This target poses a problem of mixed chemistry. Much of the site is nonpolar, built from aliphatic, aromatic and proline side chains that favor close packing by similar groups. Beside that surface runs a loop containing glycine, which offers little side chain to grip but does offer backbone for hydrogen bonding. Charges of both signs sit nearby, so a charged binder residue may find a partner or a repellent neighbor. A binder has to cover the oily part, satisfy the loop and place its charges with care.

The target is an MmcQ/YjbR family DNA-binding protein from Paracoccaceae, and the binder is a nanobody. A structure prediction model produced every structure and binding outcome described here; none was measured in a laboratory.

Target sequence: MQTTLSDMFARLIDTHCATLPGAVAEQPFGPDTQVWKIGGRMFAAHTRGANGVSVKCADGATAQRLIQTRKAISAPYLKRGGWVMFLWENTRPEELRWRLTDSYMIVRSGLPCERQAELPPPPPIRGRAAGA

Starting nanobody sequence: QVQLVESGGGLVQAEGSLRLSCLVSGDALWHFPVGWYRQAPGKQREFVARIQSSGRTEYADSVRGRFTISKDNSKKTLYLQMGSLQPEDTAVYYCRLALIISYWGQGTQVTVSS

Predicted structure:
């Protein structure tokens, strides 16, 4: 029996996020939605059976640009704070990994400096795909 | 904002049929799983059926073969076609949308008389 496309991408997202230093997975909203956090703040979320993953952008202008160029859609319940949802059908696996890392770095860099210092060192920013 | 509105409940004789509808706000049916749950008096809310953004369906064993979940994205509507209804199907039926958090409708009562 074929594993759903959603299950394949959920595994890709979780595998990648688990490599990000200090990232932890939680299910604060129930068993269907995996939330990835750094320093207690969410940087990615995906729901089993949905067709995308929600991530944080640097700002609202960046999020708007991604939506306008159809690289992402608006995150329906995360309209504030520069959140977008990247769809499986529109995003290559390599770009998803980059977007997850980018969101992690954005959220991590927004933590108080003292809290950032308590986390493991961030990953190197090498080979990163161009953002929106 | 997310809104879910169920309709189509009512009183029906055993072995009868009924079709429930749930109007789902926005584009959520395109991107997120939606489903039906039910709660009989004095019991916990239980899963009935779910349809994923892809259209793949899942059913509880108690309703497999009797109920059919479907959706029409252009009409923003989720459906539950219930056939071969039995008194044990009597419950309040709820539409559920699984975003980051779950959104639930107000429920629609289904009563199956013998």
């Amino acid at each position: 029996m074929q594993t759903t496309l959603s299950d394949m991408f959920a595994r890709l997202i979780d595998t990648h996020c688990a490599t990000l230093p200090g990232a932890v997975a939680e299910q604060p909203f129930g068993p269907d939605t995996q939330v990835w956090k750094i320093g207690g703040r969410m940087f990615a979320a995906h729901t089993r059976g949905a067709n995308g993953v929600s991530v944080k952008c640097a700002d609202g202008a960046t999020a708007q640009r991604l939506i306008q160029t159809r690289k992402a859609i608006s995150a329906p319940y995360l309209k504030r704070g520069g959140w977008v949802m990247f769809l499986w059908e529109n995003t290559r696996p390599e770009e998803l990994r980059w977007r997850l890392t980018d969101s992690y770095m954005i959220v991590r860099s927004g933590l108080p400096c003292e809290r950032q210092a308590e986390l493991p060192p961030p990953p190197p920013i090498r080979g990163r795909a161009a953002g929106a | 904002q997310v809104q879910l509105v169920e309709s189509g409940g009512g009183l029906v004789q055993a072995e009868g049929s009924l079709r429930l509808s749930c109007l789902v706000s926005g584009d959520a049916l395109w991107h997120f799983p939606v489903g039906w749950y039910r709660q009989a008096p004095g019991k916990q809310r239980e899963f009935v059926a779910r349809i994923q953004s892809s259209g793949r369906t899942e059913y509880a064993d108690s309703v497999r073969g009797r109920f059919t979940i479907s959706k029409d994205n252009s009409k923003k509507t989720l459906y539950l076609q219930m056939g071969s209804l039995q008194p044990e199907d009597t419950a309040v039926y709820y539409c559920r949308l699984a975003l980051i958090i779950s959104y639930w409708g107000q429920g629609t009562q289904v009563t199956v008389s013998s």

Both chains are numbered sequentially, so the nanobody numbers follow no antibody scheme. In the starting model, CDR1 of the binder lies over target residues Ala50, Asn51, Ile73, Pro76, Met85 and Leu87. CDR2 meets the loop around target Gly49, and CDR3 reaches target Phe29, Asp32 and Tyr77. This design is the first template.

### Step 1: F32M + P33N + Q52L

In CDR1, binder Phe32 packs against target Ala50, Pro76 and Met85, while binder Pro33 packs against target Thr47, Gly49 and Ala50. In CDR2, binder Gln52 rests on target Gly49. All three are replaced together.

The variant is a far poorer predicted binder, and the template is kept. The model finds no reliable placement, so there are no new contacts to interpret. Asn33 may be part of the trouble, since it sets a polar group where a nonpolar proline had packed, but the three substitutions cannot be separated.

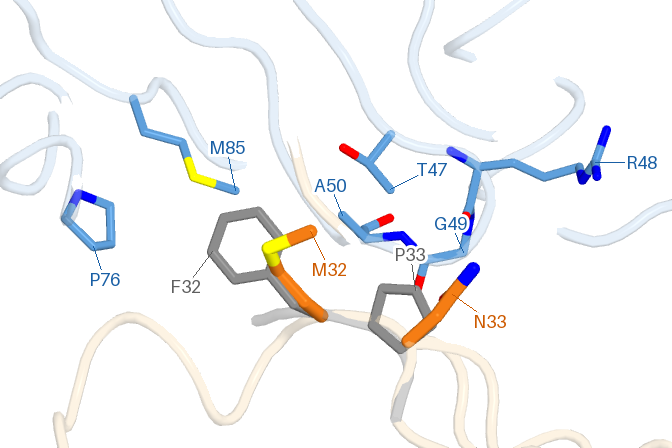
F32M and P33N laid onto the earlier design's pose near target Thr47, Gly49, Ala50, Pro76 and Met85, with old side chains gray, new ones orange and target residues blue. Throughout, dashed lines are the polar contacts of just the one model drawn; the text goes by what most predictions agree on, which may be fewer bonds.

### Step 2: S53L + A98T

Binder Ser53, in CDR2, shares a backbone-to-backbone hydrogen bond with target Gly49. Its side chain also hydrogen-bonds to the backbone of target Gly49 and Asn51, and it packs on target Ala50 and Asn51. Binder Ala98, in CDR3, makes only slight contact with target Thr47.

With both replaced, the modelled interaction gets much weaker, and the template does not change. The binding pose is no longer dependable. Leucine is much bulkier than serine and may crowd the loop, though A98T could share the blame.

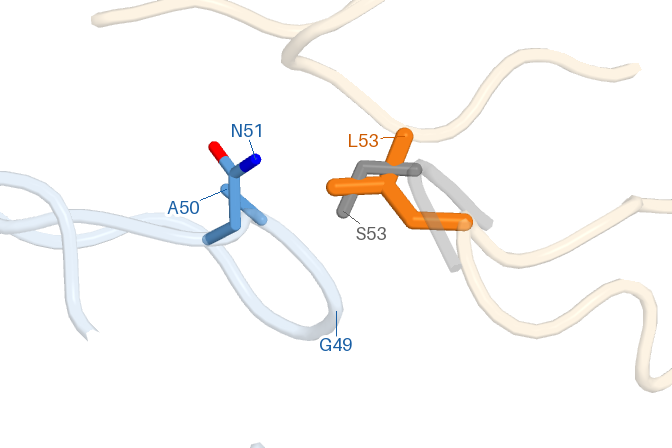
S53L beside target Gly49, Ala50 and Asn51.

### Step 3: P33F + I100N

Binder Pro33 packs on target Thr47, Gly49 and Ala50. Binder Ile100, in CDR3, packs on target Phe29 and Ala45. One substitution brings in a large aromatic ring, the other a polar amide.

This pair is a far poorer predicted binder, so the template stands. Again the model cannot settle on an interface. Asn100 is poorly matched to the nonpolar surface that isoleucine covered, which may contribute, but this pair alone cannot say how much.

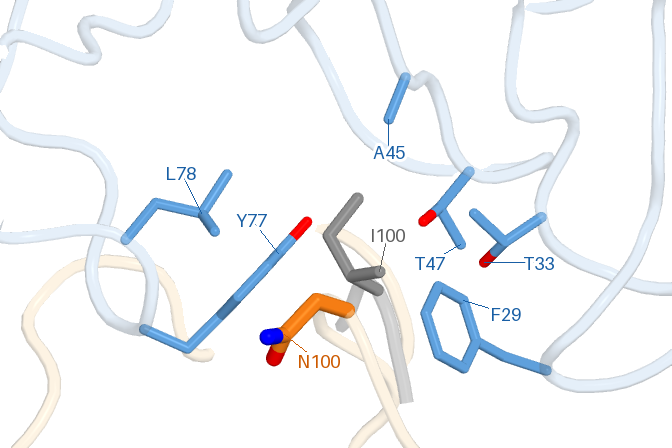
I100N laid onto the earlier design's pose, with target Phe29, Ala45 and Tyr77 among the residues drawn.

### Step 4: P33E + Q52N

The same proline, with its packing on target Thr47, Gly49 and Ala50, now becomes a glutamate. Binder Gln52, which rests on target Gly49, becomes the shorter asparagine.

Predicted binding drops sharply, and the template is retained. No trustworthy contacts remain for either residue. A negative charge is an unlikely replacement for proline's nonpolar packing, although the effect of Q52N is not isolated.

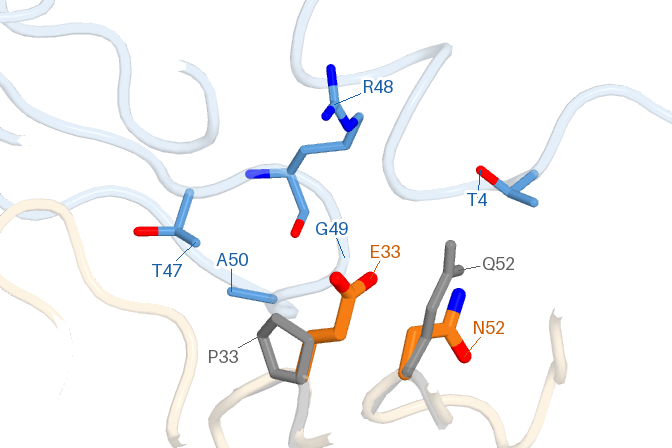
P33E and Q52N laid onto the earlier design's pose, with target Thr47, Arg48, Gly49 and Ala50 among the residues drawn.

### Step 5: P33F

Here P33F is made alone, replacing the proline that packs on target Thr47, Gly49 and Ala50.

The single substitution is a far poorer predicted binder, and the template remains in place. The model gives no firm pose. Phenylalanine is nonpolar, so polarity is not the problem; its size is the likelier one. The result also shows that P33F is enough by itself to account for the failure in step 3, leaving the effect of I100N unknown.

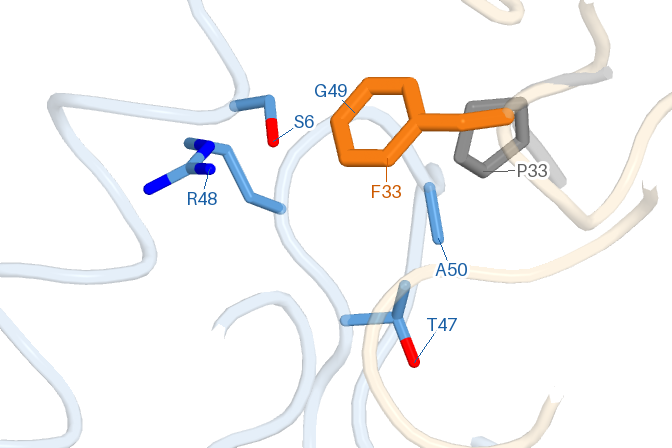
P33F laid onto the earlier design's pose, with target Thr47, Arg48, Gly49 and Ala50 among the residues drawn.

### Step 6: Q52E

Binder Gln52 sits in CDR2 and packs on target Gly49. Glutamate is close to it in size but carries a negative charge.

The variant is a better predicted binder and becomes the new template, so Glu52 is carried forward. The listed contact is unchanged: Glu52 still packs on target Gly49. The contacts therefore do not explain the gain. One possibility is a mild attraction to the positive charge of neighboring target Arg48, though no salt bridge is modelled.

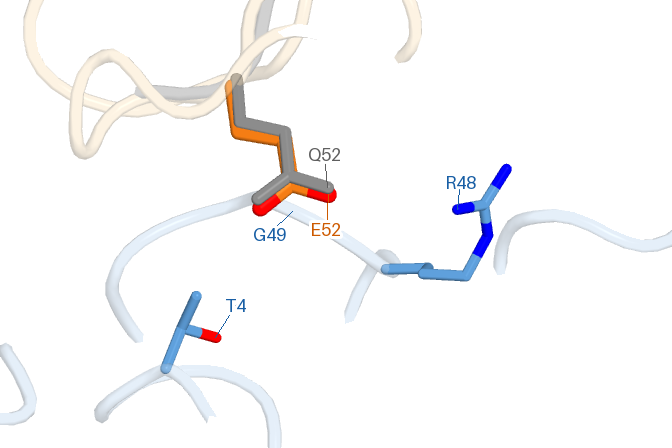
Q52E near target Thr4, Arg48 and Gly49.

### Step 7: F32W + R50S + S53D

Binder Phe32 packs on target Ala50, Pro76 and Met85. Binder Arg50, in CDR2, lies close to target Arg48, a like charge. Binder Ser53 holds target Gly49 and Asn51 through hydrogen bonds and packs on target Ala50 and Asn51.

Together the three substitutions make the modelled interaction much weaker, and the Glu52 template is kept. No confident interface survives. Tryptophan is larger than phenylalanine and may not fit the same space, but any of the three could be responsible.

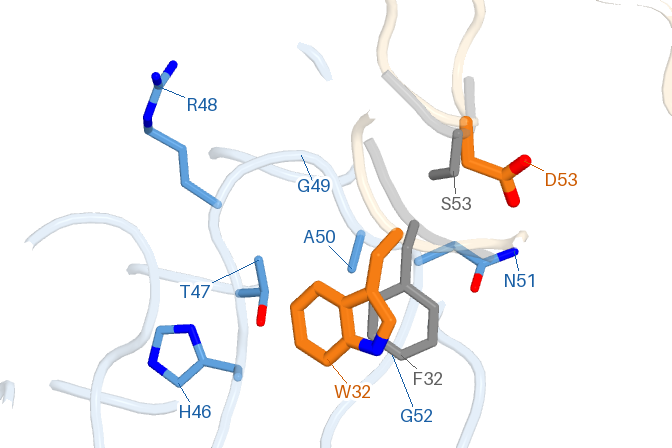
F32W and S53D laid onto the earlier design's pose, with target Gly49, Ala50 and Asn51 among the residues drawn.

### Step 8: P33K

Binder Pro33 still packs on target Thr47, Gly49 and Ala50. This time it alone is changed, to a long, positively charged lysine.

The result is a far poorer predicted binder, and the template is unchanged. The docked arrangement is lost. Lysine is both longer than proline and charged, and either property could spoil the close nonpolar packing.

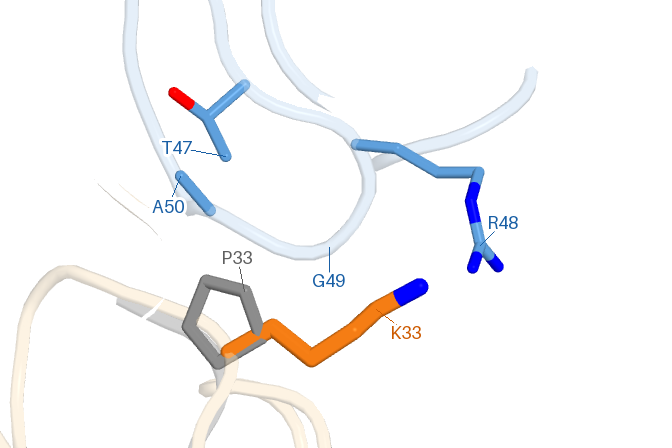
P33K laid onto the earlier design's pose near target Thr47, Arg48, Gly49 and Ala50.

### Step 9: R50V + A98G

Binder Arg50 lies near the like charge of target Arg48, and binder Ala98 has slight contact with target Thr47. Valine removes the binder's charge; glycine removes a small side chain.

Predicted binding falls steeply, so the template carries on as before. With no steady pose, the contacts do not explain why. Relieving a like-charge pair might be expected to help, but it does not rescue this combination.

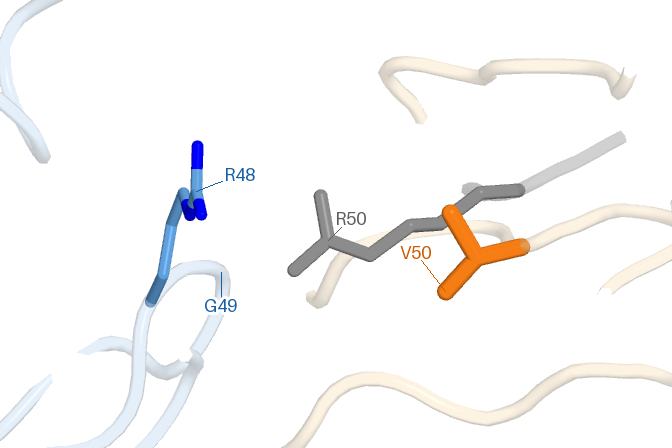
R50V near target Arg48 and Gly49.

### Step 10: L99M + I100L

Both residues sit in CDR3. The backbone of binder Leu99 hydrogen-bonds to target Thr33 and Thr47. Binder Ile100 packs on target Phe29 and Tyr77, and its backbone hydrogen-bonds to target Thr33.

The modelled interaction gets stronger, and both substitutions join Glu52 in the new template. Met99 keeps its backbone hydrogen bonds and now packs on target Pro76 and Tyr77. Leu100 keeps the contacts isoleucine had. Methionine's long, flexible nonpolar side chain may cover more of the oily surface, though the pair was not split.

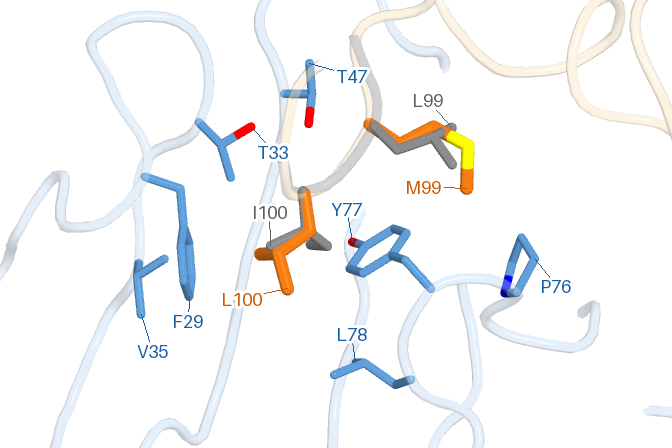
L99M and I100L, with target Phe29, Thr33, Pro76 and Tyr77 among the residues drawn.

### Step 11: P33M + R50Q

Binder Pro33 packs on target Thr47, Gly49 and Ala50, and binder Arg50 sits near target Arg48. Methionine is nonpolar but longer than proline; glutamine is polar and uncharged.

This variant is a poorer predicted binder, and the template holds. A pose does survive. Met33 packs on target Arg48 and Gly49, losing target Thr47 and Ala50, while Gln50 has only a faint contact with target Arg48. Binder Glu58 gains a salt bridge with target Arg48, but this does not make up the difference. The lost proline packing is a plausible cause, not an isolated one.

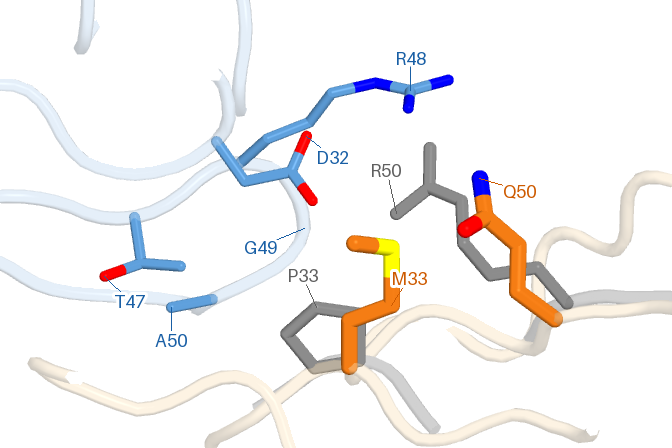
P33M and R50Q, with target Thr47, Arg48, Gly49 and Ala50 among the residues drawn.

### Step 12: I101E

Binder Ile101, in CDR3, packs on target Phe29. The substitution trades an oily side chain for a charged one.

Predicted binding is about level with the template, which is not replaced. Glu101 still packs on target Phe29. That shared contact suggests this spot does not depend on a purely nonpolar side chain.

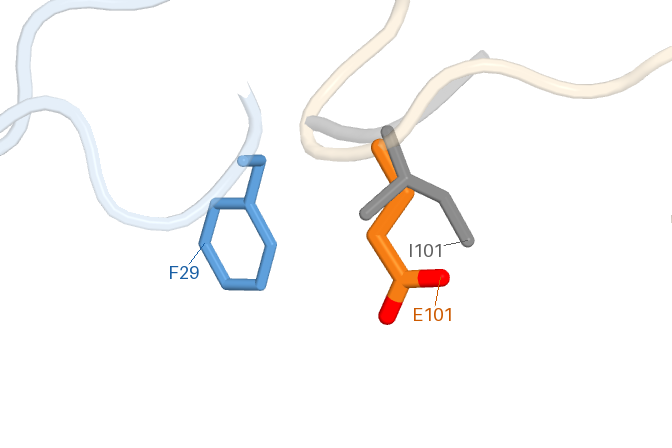
I101E beside target Phe29.

### Step 13: S53A

Binder Ser53 has its backbone-to-backbone hydrogen bond with target Gly49, side-chain hydrogen bonds to the backbone of target Gly49 and Asn51, and packing on target Ala50 and Asn51. Alanine removes the hydroxyl.

The modelled interaction is essentially unchanged, and the template keeps Ser53. Ala53 loses the side-chain hydrogen bonds but retains the backbone one and the packing. The hydroxyl's bonds therefore seem to add little overall.

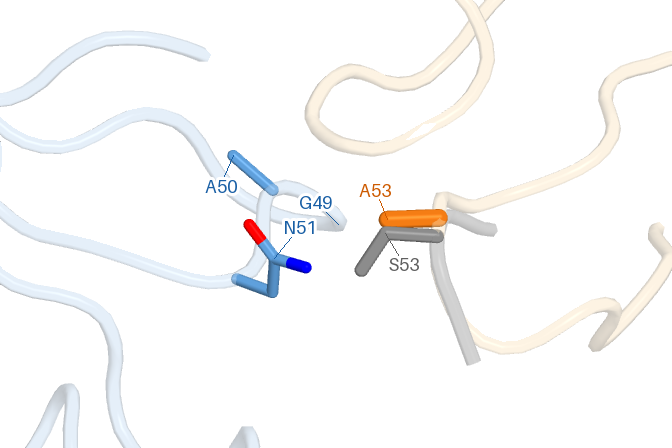
S53A beside target Gly49, Ala50 and Asn51.

### Step 14: H31T + A98R

Binder His31, in CDR1, hydrogen-bonds to target Asn51 through both backbone and side chain, and packs on target Asn51, Ile73 and Leu87. Binder Ala98 grazes target Asp32 and Thr47.

The pair is a far poorer predicted binder, and the template is kept. Thr31 retains only the backbone hydrogen bond. Arg98 forms a salt bridge with target Asp32 and hydrogen-bonds to the backbone of target Arg48, but it also sits near that residue's like charge. Meanwhile binder Arg96 loses its own salt bridge with target Asp32, binder Arg56 leaves target Thr4, and binder Trp30 gains packing on target Leu87. Threonine's smaller size probably costs packing, but the two effects are mixed.

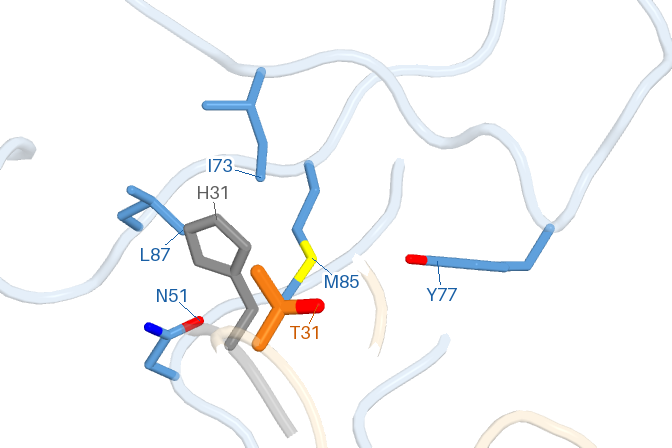
H31T, with target Asn51, Ile73 and Leu87 among the residues drawn.

### Step 15: R50G + I101V + Y103H

Binder Arg50 is near target Arg48, binder Ile101 packs on target Phe29, and binder Tyr103, in CDR3, lightly touches target Tyr77.

With all three changed, predicted binding is far weaker, and the template survives intact. The model offers no credible pose. The old contacts give no clear reason for so large a loss, and nothing here separates the substitutions.

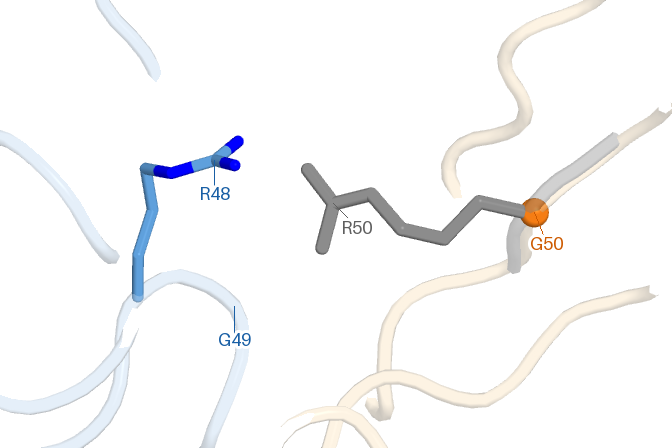
R50G laid onto the earlier design's pose near target Arg48 and Gly49.

### Step 16: E58M

Binder Glu58, in CDR2, has no lasting contact with the target in the template. Methionine swaps its charge for a nonpolar side chain.

The variant is an equivalent predicted binder, and the template stays. Met58 makes no steady contact either, which fits the lack of effect.

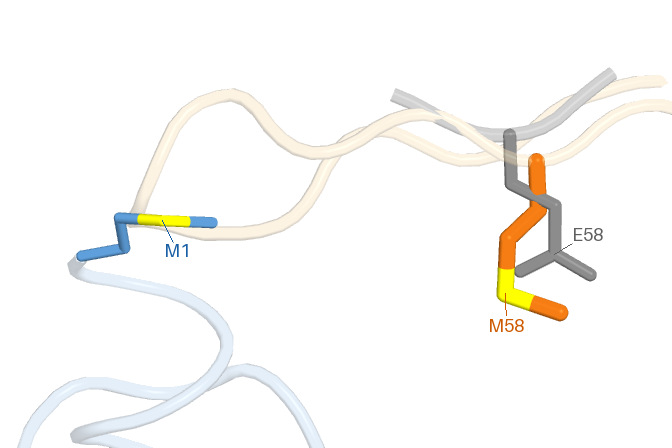
E58M with target Met1.

### Step 17: R96K + L100M

Binder Arg96, in CDR3, forms a salt bridge with target Asp32. Binder Leu100 packs on target Phe29 and Tyr77, with a backbone hydrogen bond to target Thr33.

Predicted binding barely moves, and neither substitution is adopted. Lys96 only brushes target Asp32, without the salt bridge. Met100 packs on target Phe29, Met42 and Tyr77, but the backbone hydrogen bond is no longer seen. Added nonpolar packing may offset the lost polar contacts.

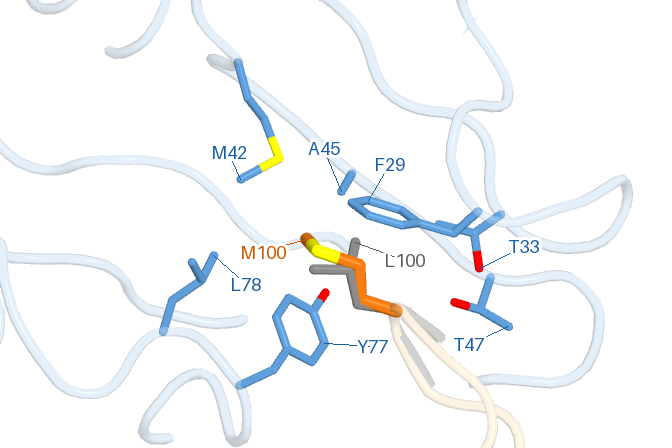
L100M, with target Phe29, Thr33, Met42 and Tyr77 among the residues drawn.

### Step 18: S53A + I101E + S102Y

S53A and I101E return, now together and joined by S102Y. Binder Ser53 hydrogen-bonds to target Gly49 and Asn51 and packs on target Ala50 and Asn51; binder Ile101 packs on target Phe29. Binder Ser102, in CDR3, has only marginal contact with target Asp32.

The combination is a better predicted binder, and all three substitutions enter the template. Ala53 and Glu101 make the same contacts as when tried singly. Tyr102 packs on target Pro31 and Asp32 and hydrogen-bonds to target Asp32, while the backbone of Met99 loses its hydrogen bonds to target Thr33 and Thr47. Tyrosine's larger, aromatic yet polar side chain is a plausible source of the gain, but S102Y was never tested alone.

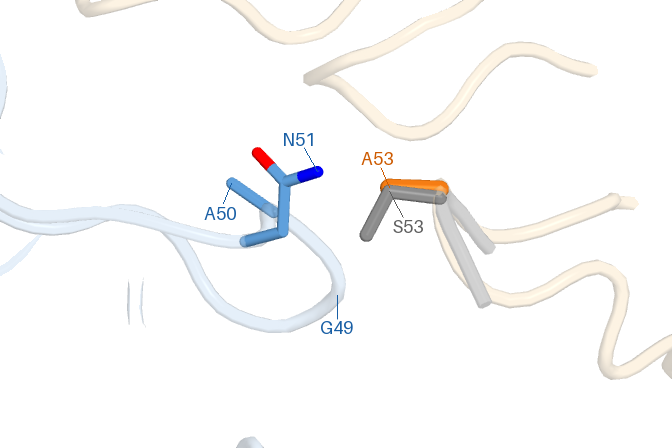
S53A beside target Gly49, Ala50 and Asn51.

### The final design

The last template is the best design overall, and its modelled interaction is far stronger than the starting one. It carries Q52E, S53A, L99M, I100L, I101E and S102Y.

Final nanobody sequence: QVQLVESGGGLVQAEGSLRLSCLVSGDALWHFPVGWYRQAPGKQREFVARIEASGRTEYADSVRGRFTISKDNSKKTLYLQMGSLQPEDTAVYYCRLAMLEYYWGQGTQVTVSS

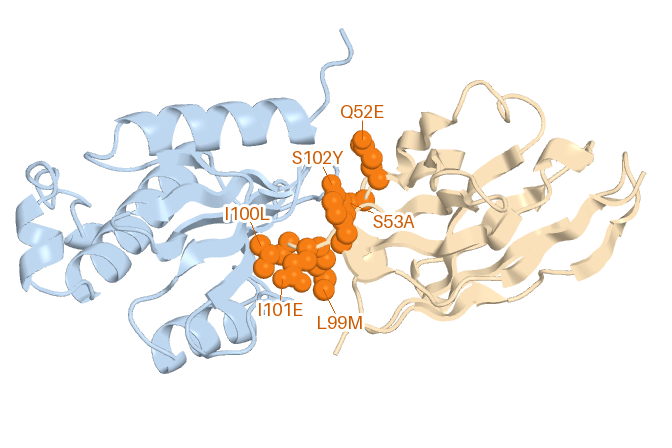
The whole final complex, with the target pale blue, the binder pale orange and the side chains that differ from the start shown as orange spheres.

### What this target wants from a binder

The clearest lesson is at binder position 33, beside target Thr47, Gly49 and Ala50. The predictions favor proline, a compact nonpolar residue. Phenylalanine and lysine each fail alone, and asparagine, glutamate and methionine all appear in weaker combinations. Avoid bulk and charge here.

At position 53, the backbone contact with target Gly49 persists with either serine or alanine, so a small side chain suffices. Leucine and aspartate occur only in failed combinations, which makes them doubtful, not excluded. At position 52, glutamate is favored over glutamine, for reasons the contacts leave open.

CDR3 should cover target Phe29, Pro76 and Tyr77. Nonpolar side chains at 99 and 100 suit this, with methionine and leucine favored as a pair. Position 101 accepts isoleucine or glutamate. Tyrosine at 102 is promising beside target Pro31 and Asp32, though its own share is unproven.

Keeping His31 and Phe32 is the cautious choice, because their replacements were tried only in losing groups. The same caution covers Arg50 and Ala98: the like charge near target Arg48 looks unfavorable, yet no combination that removed it improved predicted binding. Lastly, a new salt bridge is no guarantee of a stronger modelled interaction, especially if it costs packing or disturbs contacts already in place.